Shaping a minibinder against a C2 domain-containing protein

Our target is a C2 domain-containing protein from Pentapetalae: MKEGILEVLIVNAEDIRHTNLIGRPAYYVILQCGTKEYRTKISPGKHKKVLWNEKFKFDFPLSEWKNLTHIKFRIMDKEFFKNNGFVGETRIHLGGIIIEGTDKGFIVVRPAPYNVVLEDDTYKGQIKIGFKFIAKVSLLRPQVLISIYS

We start from this 93-residue minibinder: GDEFKEQLREIVRAGASQMRRIEEEDDPDTRRVQANNLMFELKSRLARIARESPDPRLSRRIRRALMKFDNVEDDLEARVSVLAAIAKIAESN

Here is the predicted structure of the unmutated complex.
């Protein structure tokens, strides 16, 4: 069975929505891919910025990666009393990462900013995310012993 | 009232900003992933507006644009053309 590992680095977010009149927001990110979900530690916000620098791994069979079209990042504020703490969301399509990472054995996508979408479908802020995909391939195939004897 | 057209304008503005960031990325793998994500995000946002808009002419124009995007090569000229098409839809009567 072939497996794939998606490593996700959540670096920071900038220019994100101001959530509270009293200025001690407590931001974290919920990562969701398929049936798996992780969350970052809570990090204090300052001047509409926040830093996490946290890595996560999603491990699925390669056959399942074909059905996983995106990864979702929800920025939350523990101190935000509206919207159950929801600040904004980013969805990243995985197709190119999975295809190239499988073909090459791995791919590294450098940390880069992605737009954040608010509940009202407007854009505010960016989240910086990096990816690495590693395809674990078993090379155990039936030997070509038949062709040797022929 | 023109909340859906304003959403289209916001999509164009945010898309143009992201396209500038993509053009500044030196790593080809990173640039390609970001460009693919931009195109899928644009398609997803347009499809939602086409479903939710009560204006059947707006919805039909968006659906026609989406059909054209399925056969566009993913390069800079293609992305500019997509954004230009969305902007035209946002400014139509």
């Amino acid at each position: 069975m072939k497996e794939g590992i998606l490593e996700v680095l959540i670096v920071n977010a900038e220019d994100i929505r101001h959530t509270n009149l009293i200025g001690r927001p407590a931001y974290y990110v919920i990562l969701q891919c398929g049936t798996k979900e992780y969350r970052t530690k809570i990090s204090p916000g300052k001047h509409k910025k926040v830093l996490w620098n946290e890595k996560f791994k999603f491990d699925f069979p390669l056959s399942e990666w074909k059905n996983l079209t995106h990864i979702k990042f929800r920025i939350m504020d523990k101190e935000f009393f509206k919207n159950n703490g929801f600040v904004g969301e980013t969805r990243i399509h995985l197709g190119g990462i999975i295809i190239e990472g499988t073909d090459k054995g791995f791919i590294v996508v450098r940390p880069a900013p992605y737009n954040v979408v608010l509940e009202d479908d407007t854009y505010k802020g960016q989240i910086k995310i990096g990816f690495k995909f590693i395809a674990k391939v078993s090379l155990l195939r039936p030997q070509v012993l038949i062709s040797i004897y022929s | 009232g023109d909340e859906f057209k304003e959403q289209l304008r916001e999509i164009v503005r945010a898309g143009a900003s992201q396209m500038r960031r993509i053009e500044e990325e030196d790593d080809p793998d990173t640039r390609r992933v970001q460009a693919n994500n931009l195109m899928f995000e644009l398609k997803s946002r347009l499809a939602r507006i086409a479903r939710e808009s009560p204006d059947p002419r707006l919805s039909r124009r968006i659906r026609r644009a989406l059909m054209k995007f399925d056969n566009v090569e993913d390069d800079l000229e293609a992305r500019v053309s997509v954004l230009a098409a969305i902007a035209k839809i946002a400014e139509s009567n």

The target site spans strands carrying I92, H93, V109, Y114 and N115, a helix carrying I97 and E100, and a loop carrying D121 and Y123. The binder meets it mainly through helices 1 and 2. All structures and mutation effects here are computed, not measured. Each candidate is built on the working design, our best so far, and compared with it.

1. Introduced together, E10→T, A14→I and F40→L greatly impair predicted binding. On helix 1, T10 loses glutamate's hydrogen bond to the target's Y123 backbone, and I14 loses alanine's backbone bond to target N115. On helix 2, L40 still meets target H93. Branched side chains may crowd helix 1, but we cannot separate the mutations.

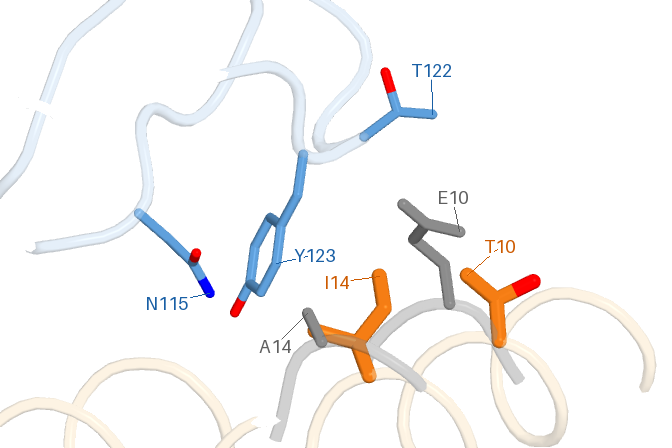
A14→I and E10→T near target N115, T122 and Y123, with old side chains gray, new ones orange and target residues blue. Here and below, any dashes link polar atoms that lie close in one sampled model; the discussion ignores those that don't recur across predictions.

2. For predicted binding, D27→I, D29→N and N37→Y are a long step backward. No reliable binding arrangement emerges. The original D27 lies against target R110, D29 forms a salt bridge with K104, and N37 hydrogen-bonds to the H93 backbone, so any of the replacements could matter.

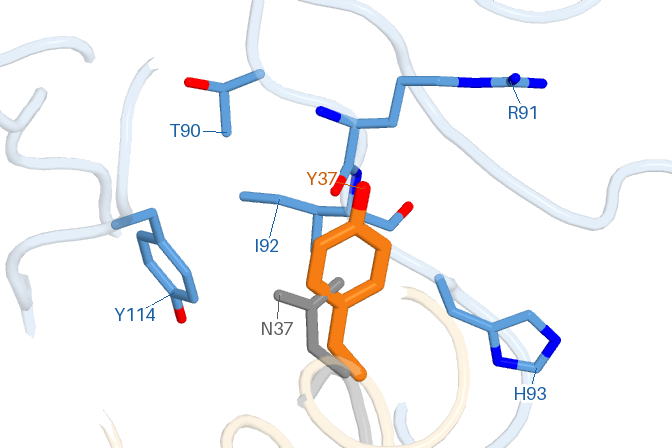
N37→Y, overlaid on the earlier pose, near target I92, H93 and Y114.

3. Next come T30→S, F40→L and E41→K, and the computed consequence is a large loss. The complex is again uncertain. These helix 2 mutations trim the side chains resting on target V109 and H93, and reverse a charge beside V117 and Y123.

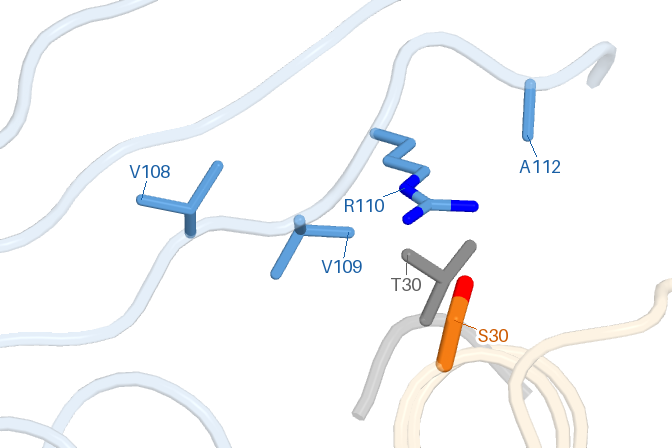
T30→S, overlaid on the earlier pose, near target V109 and R110.

4. If D29→L, N37→L and R45→P are tested, they should come out far behind the working design. We get no dependable placement. Gone are the side chains that bond to target K104, H93 and D121, and proline may also distort helix 2.

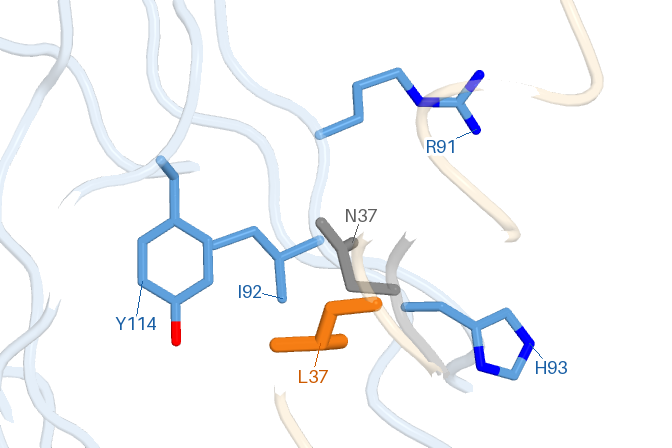
N37→L near target I92, H93 and Y114.

5. Introduce V33→H and you get an improvement in predicted binding. Histidine keeps valine's contacts from helix 2 to target I97 and V109, and adds a hydrogen bond to Y114. A ring with polar nitrogens seems to suit this greasy patch edged by a hydroxyl. The binder's Q34 and E41 also gain hydrogen bonds, to Y114 and Y123 respectively, although R45 loses its salt bridge to D121. This becomes the working design.

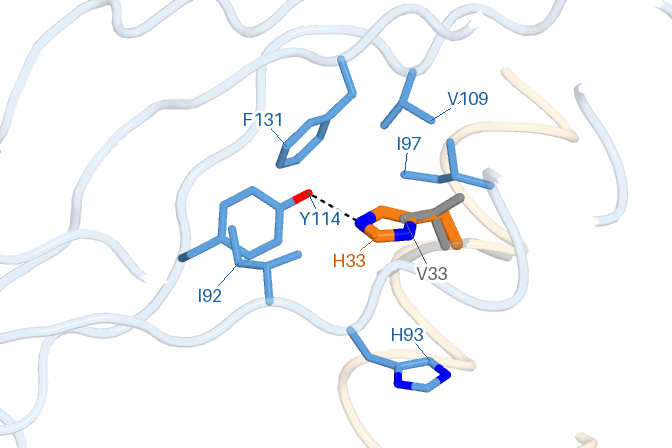
V33→H near target I97, V109 and Y114.

6. In this binder, E41→R severely weakens predicted binding. The hydrogen bond from glutamate to target Y123 gives way to a complex that cannot be placed reliably. A long, positive side chain may fit poorly here, near target R91, which would also fit the lysine in candidate 3.

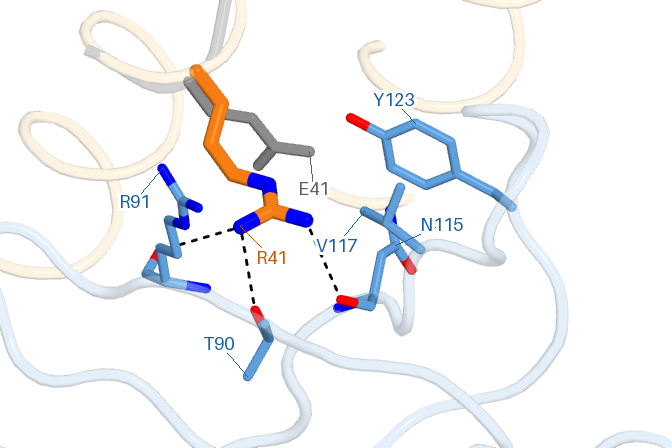
E41→R near target R91, V117 and Y123.

7. In terms of modelled binding, Q34→M is an improvement. Glutamine hydrogen-bonds to target Y114; methionine gives that up and nestles against both A112 and Y114. The binder's H33 now leans on Y114 too, and R21 gains a bond to target Q126. Flexible, nonpolar bulk apparently serves this spot better than an amide. We carry it forward.

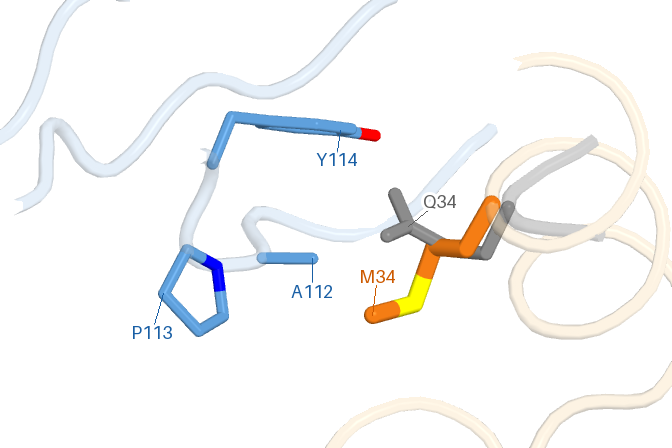
Q34→M near target A112, P113 and Y114.

8. With N36→E, the computed result is no real difference. Asparagine only grazes target H93 and G96, whereas glutamate rests on H93 and bonds to the G96 backbone. Binder R21 loses its bond to Q126 and R32 its packing against E100, perhaps offsetting the gain. We keep N36.

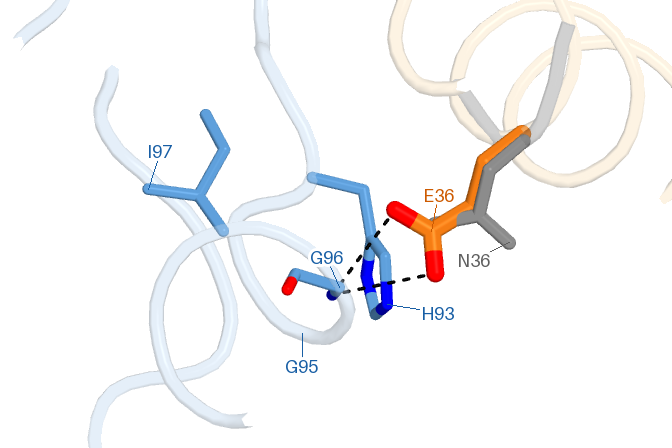
N36→E near target H93 and G96.

9. Tested together, E10→S, S17→T and R48→K should come out ahead. Little serine keeps glutamate's contact with target T122 and adds a hydrogen bond to the Y123 backbone. T17 just brushes N115, and K48 preserves arginine's salt bridge to D121. Binder D27 also gains a salt bridge to target R110. We cannot credit any single mutation, and all three enter the working design.

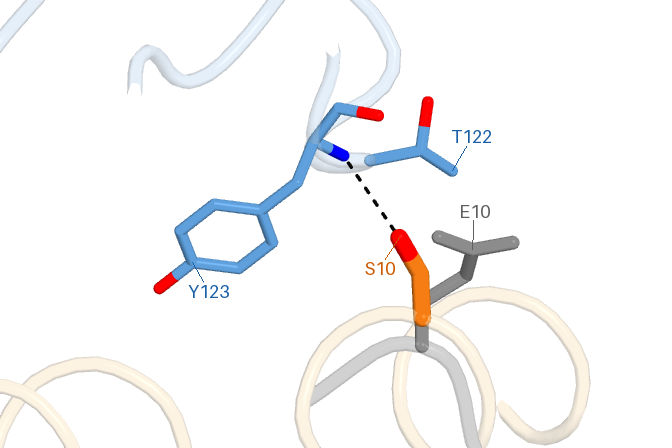
E10→S near target T122 and Y123.

10. Make the mutation L42→I and you get no shift in predicted binding. Neither side chain at this helix 2 position keeps contact with the target, so the result is unsurprising. L42 stays.

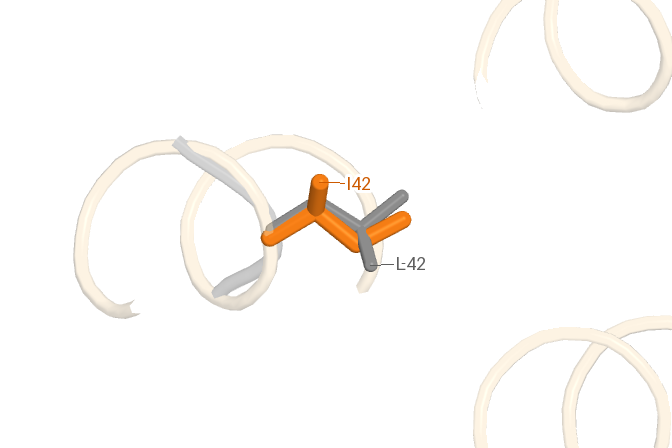
L42→I, with no target residue close enough to draw.

11. Together, R32→K, N36→D and K48→I sharply impair predicted binding. K32 loses arginine's salt bridge to target E100, and D36 makes no lasting contact. I48 trades the salt bridge to D121 for contact with F81, outside our site. Losing charge pairs at both ends of helix 2 may let the binder slip.

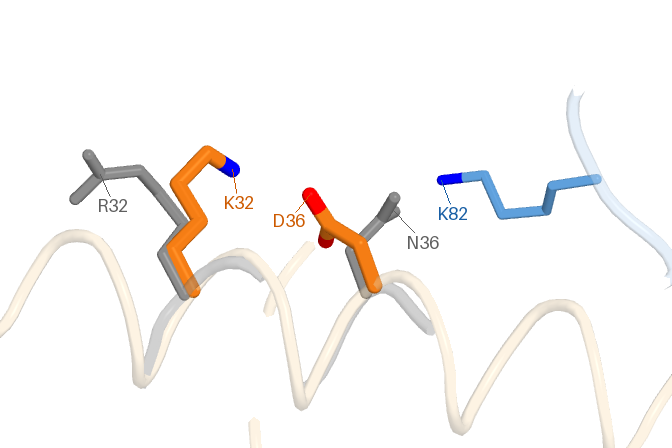
R32→K and N36→D near target K82, with the earlier binder overlaid on the new pose.

12. For modelled binding, Q7→R, R21→N and A78→G are neither a gain nor a loss. R7 exchanges glutamine's hydrogen bond to the target's D120 backbone for a salt bridge to D121. N21 still touches P113 but loses arginine's bonds to N115 and Q126. Position 78, on helix 4, has no lasting target contact. None is retained.

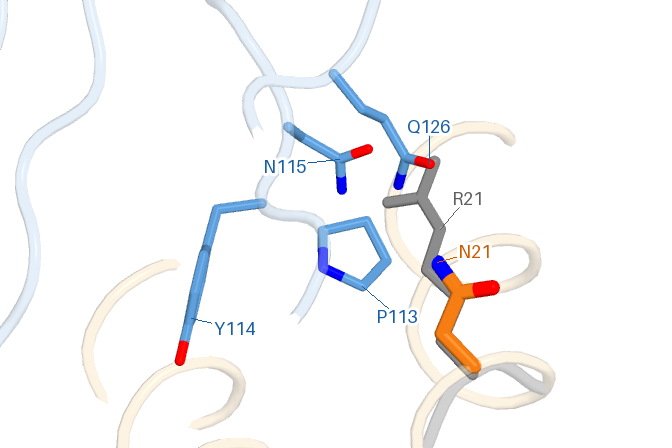
R21→N near target P113, N115 and Q126.

13. Now N37→V alone, and the computed consequence is a heavy loss. Asparagine sits against target I92 and bonds to the H93 backbone; valine ends up by T19, N20 and F80, with the binder differently placed. That compact amide is probably an anchor, consistent with tyrosine and leucine in candidates 2 and 4.

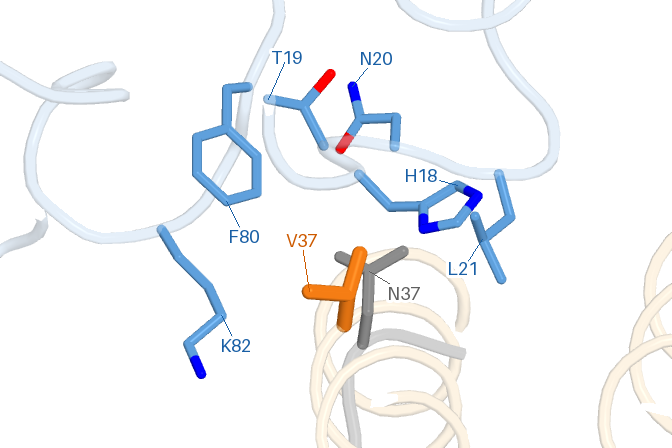
N37→V near target T19, N20 and F80, with the earlier binder overlaid on the new pose.

14. If Q18→E, E25→N and R45→N are tested, they should fall far behind. E18 loses glutamine's bond to the target's P113 backbone, plausibly because a carboxylate cannot donate a hydrogen bond. N25 loses a glancing contact with R110. N45 still bonds to Y123, but lacks arginine's hold on V117 and D121.

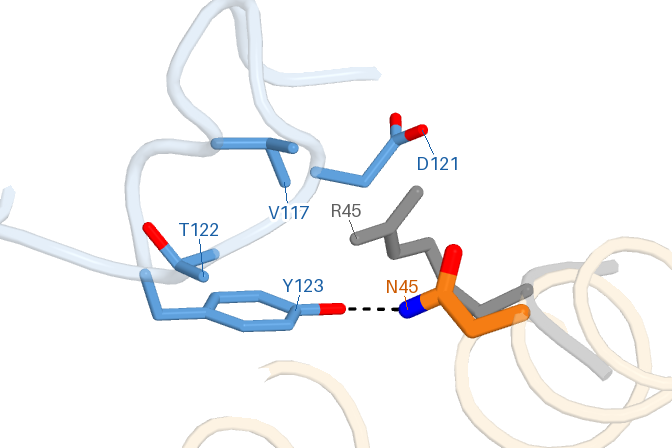
R45→N near target V117, D121 and Y123.

15. Introduce Q7→R by itself and predicted binding holds level. Again, a salt bridge to target D121 replaces the bond to the D120 backbone. Binder R45 and K48 already pair with D121, so more positive charge may add little. We keep Q7.

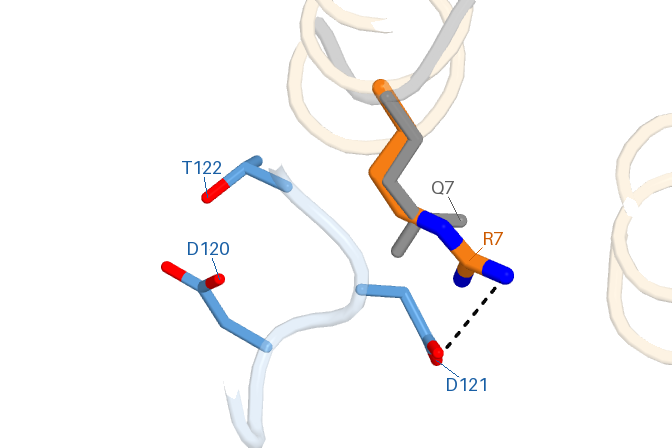
Q7→R near target D120 and D121.

16. In combination, A14→L, D29→W and R45→K greatly reduce predicted binding. W29 keeps aspartate's contact with target I107 and replaces an unfavorable charge beside E100 with packing. But L14 loses the backbone bond to N115, as isoleucine did, and K45 only skims V117 and D121, without arginine's bonds. Binder S10 also lets go of the target loop.

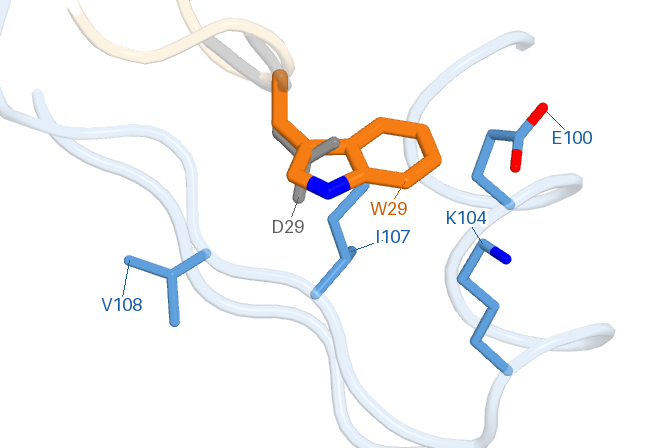
D29→W near target E100, K104 and I107.

17. In modelled binding, A14→G is neither better nor worse. Glycine gives up alanine's contact with target Y123 but keeps the backbone bond to N115. Set beside isoleucine and leucine, this suggests that close approach matters more than packing here. A14 stays.

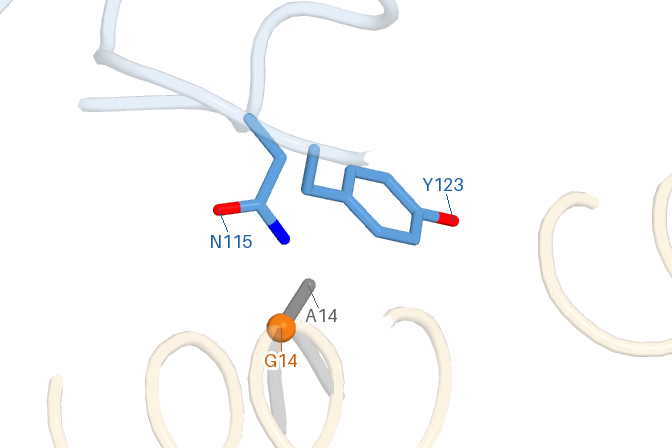
A14→G near target N115 and Y123.

18. For Q18→M, M34→I and E41→K, the computed consequence is a steep loss, with no trustworthy complex. The mutations remove the side chains bonding to target P113 and Y123, and put a stiffer residue against A112 and Y114. A positive charge at 41 is again a suspect, though not isolated here.

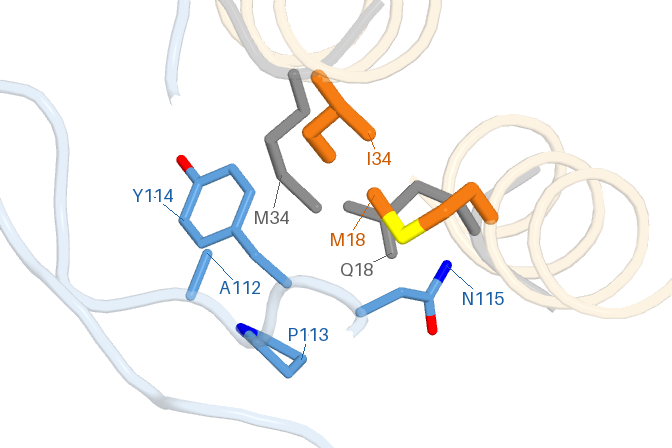
M34→I and Q18→M, overlaid on the earlier pose, near target A112, P113, Y114 and N115.

Our best design is candidate 9, carrying E10→S, S17→T, V33→H, Q34→M and R48→K. It is predicted to bind far better than the start, with a confidently modelled interface: GDEFKEQLRSIVRAGATQMRRIEEEDDPDTRRHMANNLMFELKSRLAKIARESPDPRLSRRIRRALMKFDNVEDDLEARVSVLAAIAKIAESN

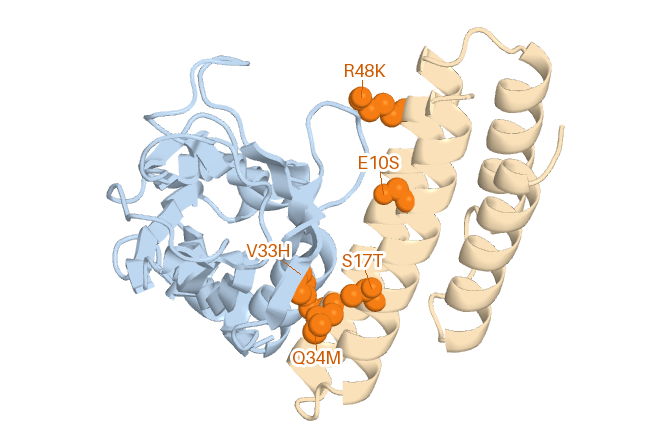
The final complex, with the target pale blue, the binder pale orange and side chains that differ from the start as orange spheres.

So what does this target want? The predictions most clearly favor a helix 2 with histidine at 33 and methionine at 34 around target Y114, asparagine at 37 against the H93 backbone, and glutamate at 41 beside Y123. They disfavor nonpolar replacements at 37 and positive charge at 41.

Less directly, from combined mutations, they favor arginine at 45 and a positive residue at 48 facing target D121, and arginine at 32 facing E100. On helix 1, they favor serine at 10, glutamine at 18 and a small residue at 14, where bulk appears to cost the bond to target N115. New contacts from binder positions 7 and 36 bring no predicted gain, so an added bond is worth judging by what it displaces.